Engineer: The target is D-3-phosphoglycerate dehydrogenase from an unclassified Verrucomicrobiota bacterium, possibly just one domain: MLINGRDVDVAAEGKLLVLENVDQPGMVGTIGTILGKDKVNIADMSLSRLSAGSTAYMVVRVDSEPSETARKEIKGHAAIKMAKFVQL

The starting binder is a nanobody: QVQLVESGGGLVQAGGSLRLSCGASGTDIFTIYWGWYRQASGKQRELVASIGSDRATSYADSVKGRFTISRDNAKNTVYLQMNSLKPEDTAVYYCKAVVVARSELNDYWGQGTQVTVSS

Folding the sequences together gives this model.
């Protein structure tokens, strides 16, 4: 049986919000506030940088898809180059 | 642009082992997620194992303790070590990568590699 007609044998941790260039103080808090207003729960956050001086990426595992409004609001912050949702 | 190439499938007797590999081609890529999926004949494709950019892993209950996923970021490669194989593990195995390149995020799938476990 599918969720909304879809099979759920895929692991549930597959909802990710991917942010590029998250390198400013307070951005974790800002992202949390925006998602909280959208009623999106955060299951996990991680920050990655491939090398010193390279772009920082934040991967946020969420329990529901953020709205387009929330994604645009996040993208509107100065340093963010990409804010994309992926369902794994 | 980005292509995934699987290898390591084949025929093996129950109780045996295989190691699958999947390499991503391309430069200046950041792979946020690798997953191994499998599809047995007549069944829906299912997630077998996954590994994130932080190396956190997840496994389907049916393979826990027998399969191990790992990644080599320098080679842009993911592996699936499959031990104690059972006939019910017979399927086409696909790798999936979620990749950031040039500020774009895209999913890529391999062509699949057949794993057949004889009893």
């Amino acid at each position: 049986m599918l969720i909304n007609g879809r099979d759920v044998d895929v692991a549930a941790e597959g909802k990710l919000l991917v942010l590029e260039n998250v390198d400013q103080p307070g951005m974790v808090g800002t992202i949390g506030t925006i998602l909280g207003k959208d009623k999106v729960n955060i299951a996990d956050m991680s920050l990655s940088r491939l090398s010193a001086g390279s772009t920082a990426y934040m991967v946020v595992r969420v329990d529901s898809e953020p709205s387009e409004t929330a994604r645009k609001e996040i993208k509107g912050h100065a340093a963010i180059k990409m804010a994309k949702f992926v369902q794994l | 642009q980005v292509q995934l190439v699987e290898s390591g499938g084949g025929l093996v007797q129950a109780g045996g082992s295989l190691r699958l590999s999947c390499g991503a081609s391309g430069t200046d890529i950041f792979t946020i997620y690798w997953g191994w999926y499998r599809q047995a004949s007549g069944k829906q494709r299912e997630l077998v194992a996954s590994i994130g950019s932080d190396r956190a892993t997840s496994y389907a209950d049916s393979v826990k303790g027998r399969f191990t996923i790992s990644r080599d970021n320098a080679k842009n490669t993911v592996y699936l070590q499959m031990n104690s194989l059972k006939p019910e593990d017979t399927a086409v195995y696909y790798c999936k990568a979620v990749v950031v390149a040039r500020s774009e995020l895209n999913d890529y799938w391999g062509q699949g590699t057949q794993v057949t476990v004889s009893s």

Numbering each chain sequentially, how does it sit?

Analyst: Nothing here has been made or tested; structures and outcomes alike are computed. The binder lies across the target's strands. From CDR1, Phe30 rests on target Ser48, Leu50 and Tyr57, Ile32 on Val18 and Val59, and Tyr33 on Leu88. From CDR3, Val98, Val100 and Leu105 together cover target Val18, Tyr57, Met82 and Val86, while Ser103 hydrogen-bonds to Glu20. CDR2's Asp54 sits near the target's like-charged Asp44, and framework Leu47 meets target Val10.

Engineer: Taking that as the template, is Y33L/L105G predicted to be an improvement?

Analyst: No, a step backward. The variant has no reliable pose. Glycine removes the side chain covering target Val18, Met82 and Val86, and leucine replaces the ring against Leu88, so lost hydrophobic contact is a plausible cause.

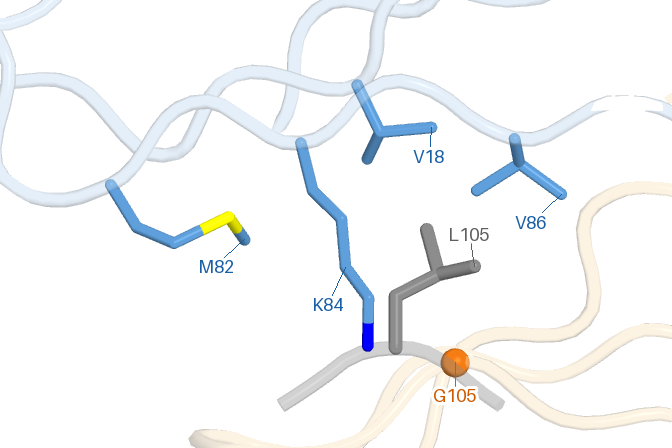
L105G beside target Val18, Met82 and Val86, with the old side chain gray, the new orange and target residues blue. Only one of the repeated predictions is pictured each time, with dashes for its possible hydrogen bonds; the text follows the consensus of the predictions, so the two can differ.

Engineer: Does I29L/Y33R outperform the template?

Analyst: No, it is predicted to underperform, and its placement is uncertain. Binder Ile29 only grazes target Leu50, so I suspect Arg33, which brings a charge to the position facing the target's nonpolar Leu88.

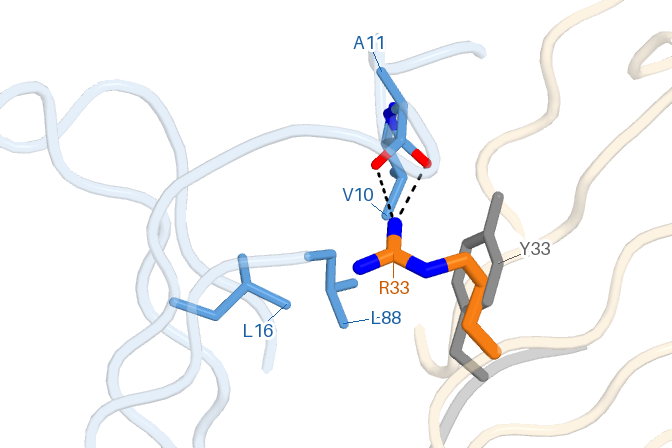
Y33R with target Val10, Leu16 and Leu88.

Engineer: Does S53N/A56R do anything to binding?

Analyst: Yes, it strengthens predicted binding and becomes the template. In CDR2, Ser53 makes only glancing contacts, whereas the longer Asn53 hydrogen-bonds to target Ser46 and lies against Val59. Ala56 has no lasting partner; Arg56 reaches target Glu13 and forms a salt bridge with Asp44, despite nearby Arg61. Either substitution could contribute.

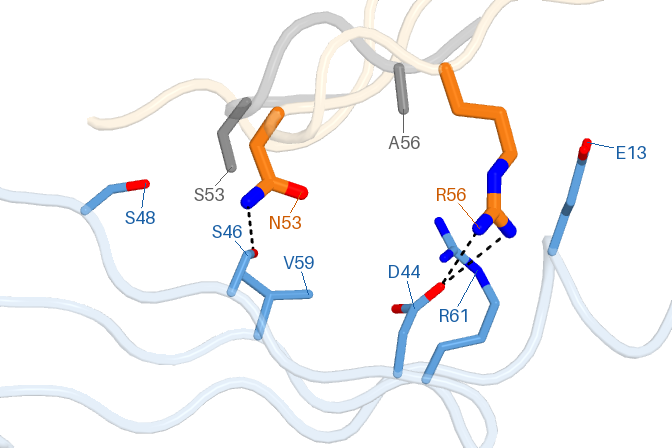
S53N/A56R with target Glu13, Asp44, Ser46 and Val59.

Engineer: Is R56Y/L105V an improvement on that?

Analyst: No, a predicted step backward. Uncharged Tyr56 gives up the bridge to target Asp44 and merely brushes Arg61. Val105 keeps target Val86 and trades Val18 for Met82 and Lys84, while binder Val100 loses Met82.

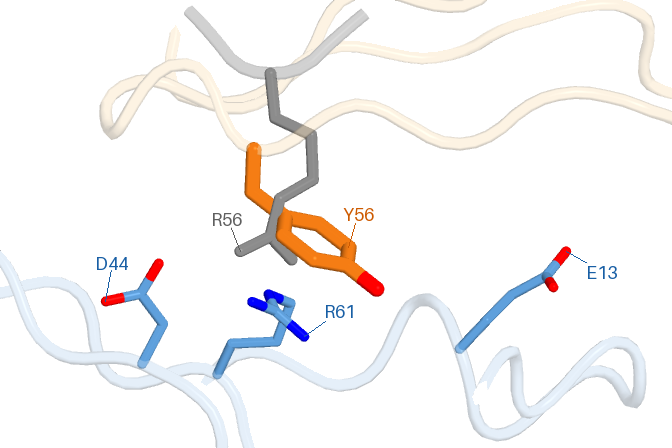
R56Y with target Glu13, Asp44 and Arg61.

Engineer: Does I29R/F30V beat the template?

Analyst: No, it is expected to bind far more weakly, and no convincing pose emerges. The binder's Phe30 ring spans target Ser48, Leu50, Tyr57 and Val59, probably too much surface for valine to cover. Arg29 may share the blame.

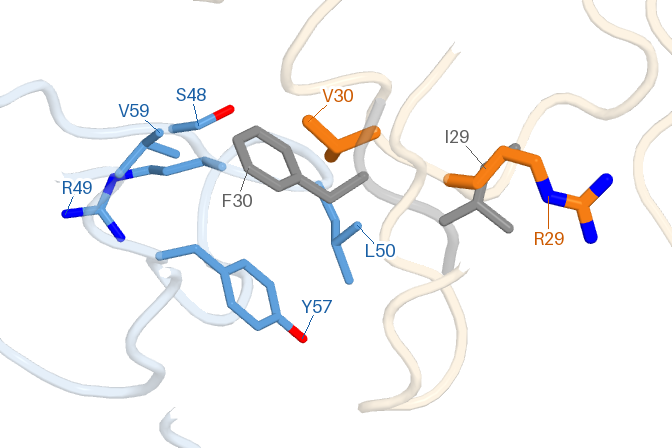
I29R/F30V with target Ser48, Leu50, Tyr57 and Val59.

Engineer: Does R56A/S103G affect binding?

Analyst: Yes, predicted binding drops sharply, leaving no dependable pose. The substitutions remove the side chains that bridge to target Asp44 and hydrogen-bond to Glu20. The starting design sits well enough with Ala56, so the lost serine may matter, or the combination.

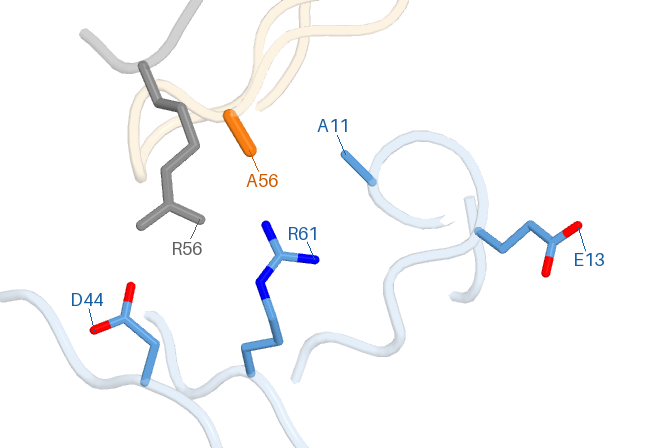
R56A with target Glu13, Asp44 and Arg61.

Engineer: Is Y33W/L105I a step forward?

Analyst: No, the two are predicted to be roughly equal, so the template stays. Trp33 keeps target Leu88 and adds Glu13. Ile105 keeps target Val18 and Val86 and adds Met82 and Lys84, and binder Glu104 pairs with that lysine. Aromatic and aliphatic character both survive, but the contacts don't explain why the additions bring no gain.

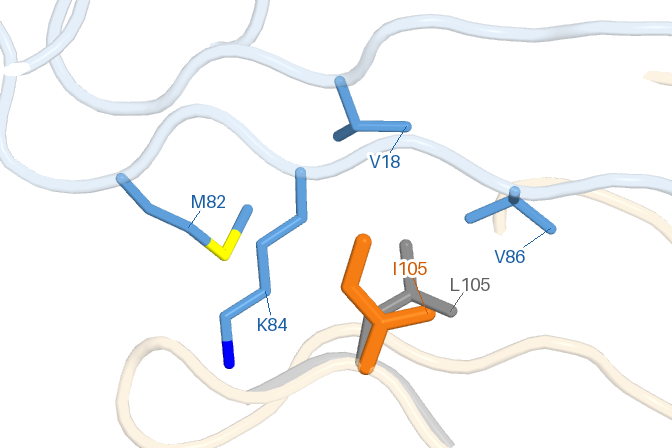
L105I with target Val18, Met82, Lys84 and Val86.

Engineer: Does I29T/F30L outperform the template?

Analyst: No, it underperforms in the prediction. Thr29 skims target Leu50 just as isoleucine does. Leu30 holds target Ser48, Leu50 and Tyr57 but misses Val59, and binder Val100 loses Met82. Leucine seems an incomplete replacement for the ring.

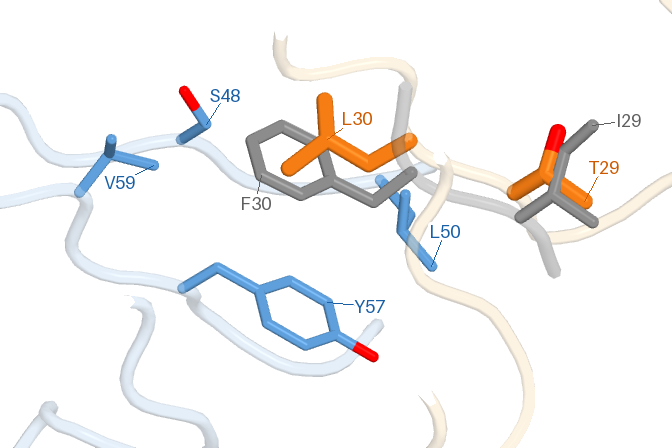
I29T/F30L with target Ser48, Leu50, Tyr57 and Val59.

Engineer: Does G52L/D54S change binding?

Analyst: Yes, it is predicted to strengthen it, and both substitutions carry forward. Leu52 lightly touches target Leu16, Arg61 and Leu88, where glycine has no stable contact. Ser54 sheds the like-charge pairing with target Asp44, but also a salt bridge to Arg61. Binder Arg56 now leans on Arg61 and loses its Asp44 bridge. Filled space and reduced repulsion may outweigh both bridges.

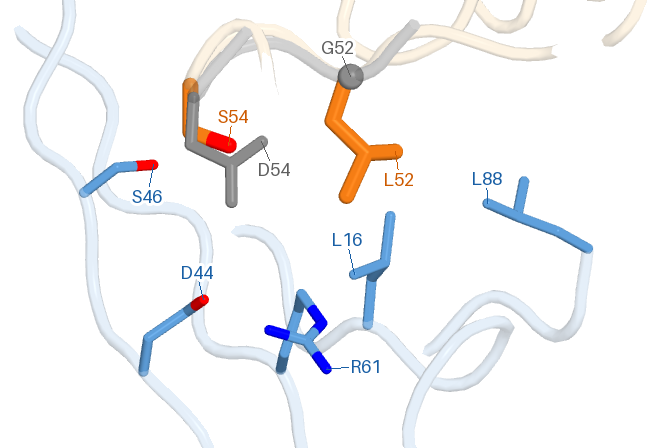
G52L/D54S with target Leu16, Asp44, Ser46 and Arg61.

Engineer: Is E104S/L105W an improvement?

Analyst: No, a large predicted step backward. Position 104 is marginal before and after. Trp105 retains target Val86 but loses Val18, the binder shifts, and its Ser103 lets go of target Glu20. Tryptophan is probably too bulky here.

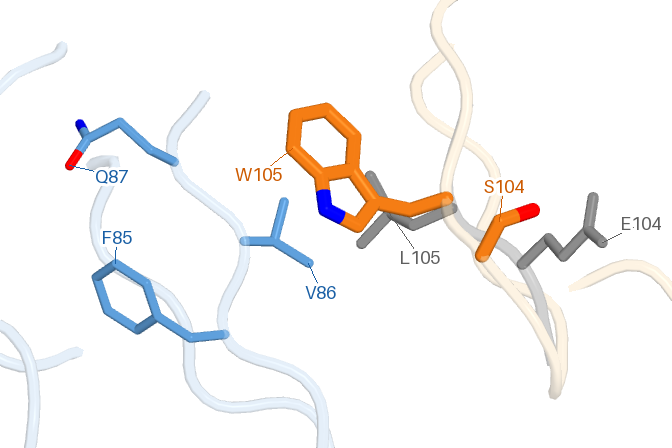
E104S/L105W with target Phe85, Val86 and Gln87, the old binder overlaid on the new pose.

Engineer: Does D28S/S103G do better than the template?

Analyst: No, it is modelled as worse. Binder residue 28 hardly meets target Leu50 either way. Gly103 has no hydroxyl for target Glu20, so that hydrogen bond disappears, the likelier cause. Binder Ile32 also comes off target Val18.

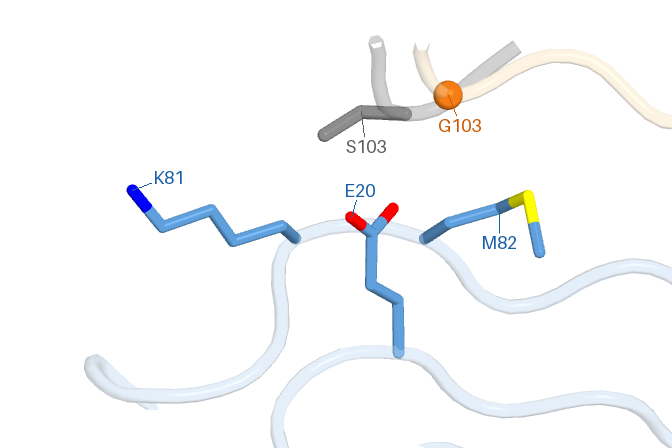
S103G with target Glu20, Lys81 and Met82.

Engineer: Does Y33W/S54Y do anything to binding?

Analyst: Yes, it weakens predicted binding. Trp33 keeps target Leu88. Where Ser54 only brushes target Ser46, Tyr54 presses against it and hydrogen-bonds to Asp44. These richer contacts don't explain the loss, though tryptophan's earlier tolerance casts some suspicion on Tyr54.

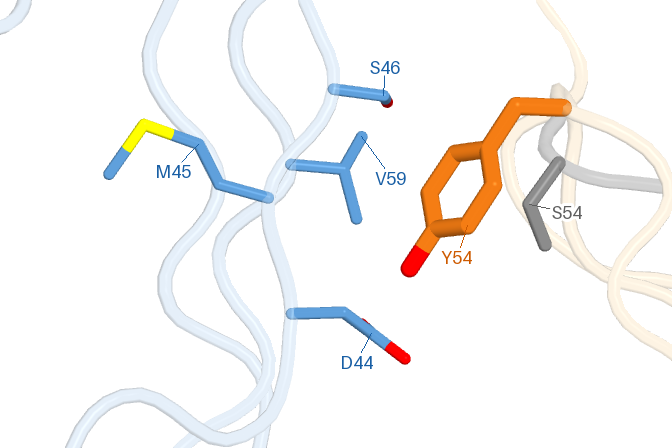
S54Y with target Asp44, Ser46 and Val59.

Engineer: Is I32V/S58K predicted to improve on the template?

Analyst: Yes, an improvement, and it takes over as the template. The smaller Val32 preserves contact with target Val18 and Val59. Ser58 scarcely reaches target Glu13, but the long, positive Lys58 forms a salt bridge with it, plausibly supplying the gain. Binder Leu105 also picks up target Lys84.

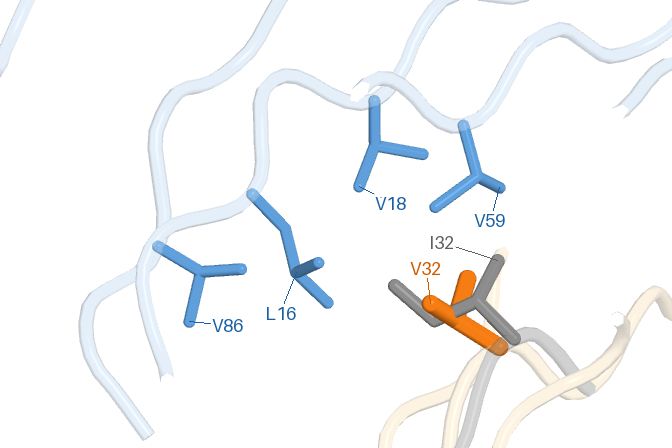
I32V with target Leu16, Val18, Val59 and Val86.

Engineer: Does I29W/V100L outperform it?

Analyst: No, it is predicted to fall far behind. Trp29 loses isoleucine's faint touch on target Leu50, while Leu100 keeps valine's partners, Tyr57 and Met82. Farther away, binder Leu52 leaves target Arg61 and Lys58 leaves Glu13. The added bulk may disturb how the loops sit.

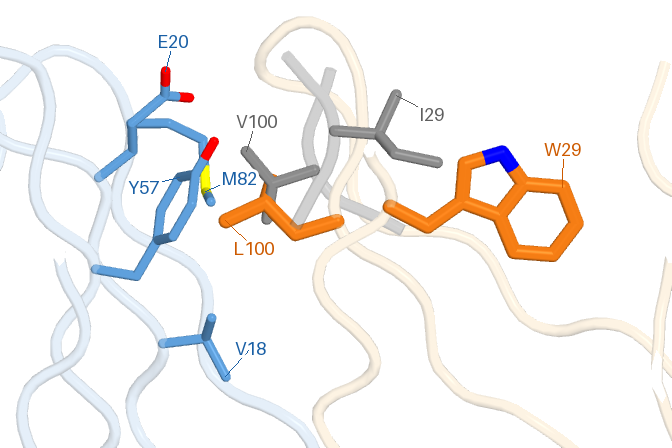
I29W/V100L with target Val18, Glu20, Tyr57 and Met82.

Engineer: Does F30S/L52Y affect binding?

Analyst: Yes, it greatly weakens modelled binding, and the pose becomes unreliable. Small, polar Ser30 is unlikely to replace a ring lying across target Ser48, Tyr57 and Val59. Tyr52 may also crowd target Leu16 and Arg61, against which the template's leucine now nestles.

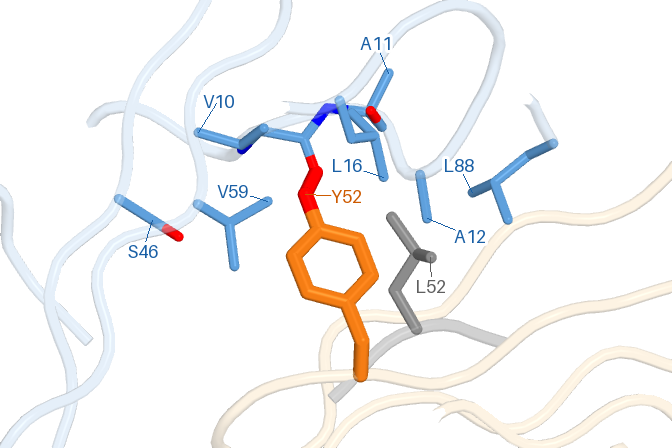
L52Y with target Leu16, Ser46, Val59 and Leu88.

Engineer: Is Y33M/L52G an improvement?

Analyst: No, a predicted step backward. Met33 still meets target Leu88. Gly52 exchanges leucine's packing for a backbone hydrogen bond to target Glu13. The binder shifts, breaking the template's bridges from Arg56 to target Asp9 and from Lys58 to Glu13. Leucine may help position those charges.

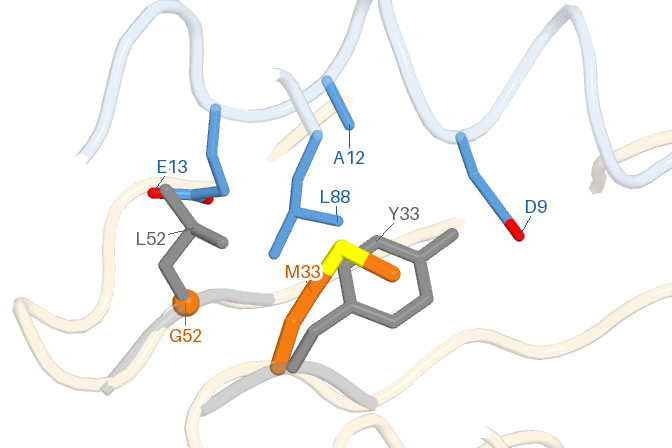
Y33M/L52G with target Asp9, Glu13 and Leu88, the old binder overlaid on the new pose.

Engineer: Does L52S/S103N outperform the template?

Analyst: No, it is expected to underperform badly. Asn103 keeps the hydrogen bond to target Glu20, but Ser52 holds neither Leu16 nor Arg61. Again the pose moves and binder Arg56 loses target Asp9, which points toward the missing leucine without clearing asparagine.

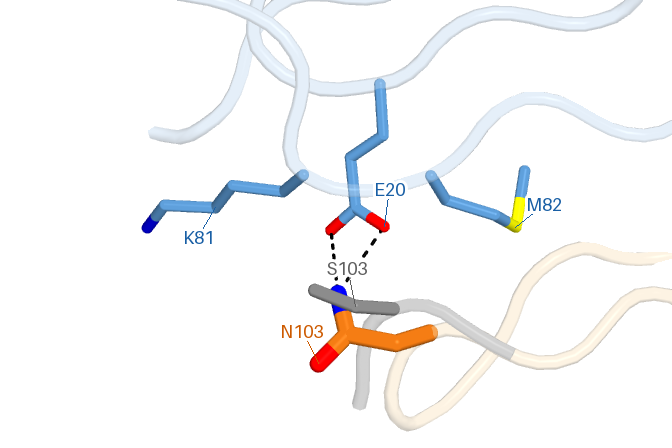
S103N with target Glu20, Lys81 and Met82.

Engineer: Does I29V/K58F change binding?

Analyst: Yes, the prediction is weaker binding. Val29 remains peripheral at target Leu50. Phe58 cannot form lysine's bridge to target Glu13 and finds no other lasting partner. Binder Arg56 also loses its bridges to target Asp9 and Glu13, suggesting these charges work together.

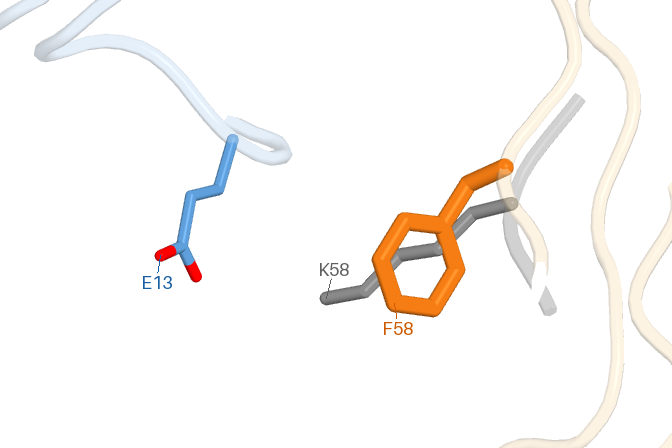
K58F with target Glu13.

Engineer: Is Y33I/S103Y a step forward?

Analyst: No, a large predicted step backward, with no trustworthy pose. Isoleucine removes the ring against target Leu88, and tyrosine is probably too long to present its hydroxyl to Glu20 as serine does. Their effects can't be separated.

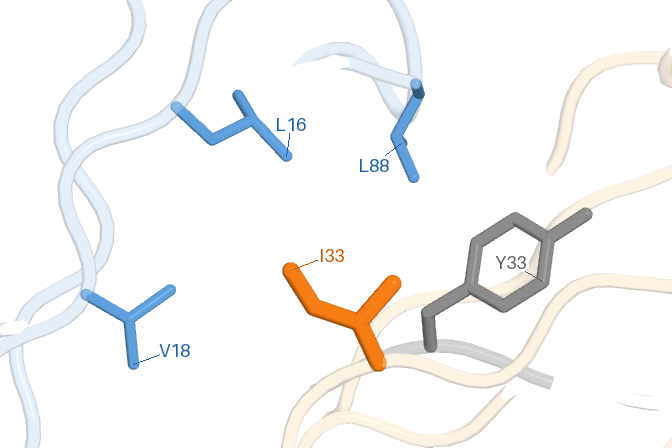
Y33I with target Leu16, Val18 and Leu88.

Engineer: Which design is best overall?

Analyst: The one carrying I32V/G52L/S53N/D54S/A56R/S58K. It is predicted to bind far better than the start, with a confidently modelled interface.

Its sequence is: QVQLVESGGGLVQAGGSLRLSCGASGTDIFTVYWGWYRQASGKQRELVASILNSRRTKYADSVKGRFTISRDNAKNTVYLQMNSLKPEDTAVYYCKAVVVARSELNDYWGQGTQVTVSS

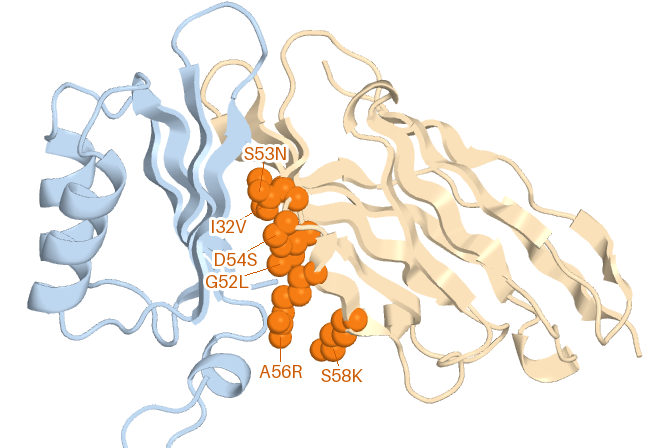
The final complex, with the target pale blue, the binder pale orange and side chains differing from the start as orange spheres.

Engineer: What does this target want from a binder?

Analyst: The predictions favor hydrophobic cover across its strands. That means binder Phe30 over target Tyr57 and Val59, an aromatic at 33 against Leu88, and medium aliphatic side chains at 32, 100 and 105 over Val18, Val59, Met82 and Val86. In CDR2, they favor Leu52 against target Leu16 and Arg61, Asn53 bonding to Ser46, a small neutral residue at 54, and positive charges at 56 and 58 for Asp9 and Glu13. Binder Ser103 supplies a compact hydrogen-bond donor for target Glu20.

Because substitutions come in pairs, these individual roles remain inferences. The predictions argue against shrinking binder positions 30 or 52, removing the charges at 56 or 58, losing the small donor at 103, or putting large rings at 29, 52, 54, 103 or 105, even where a ring adds contacts.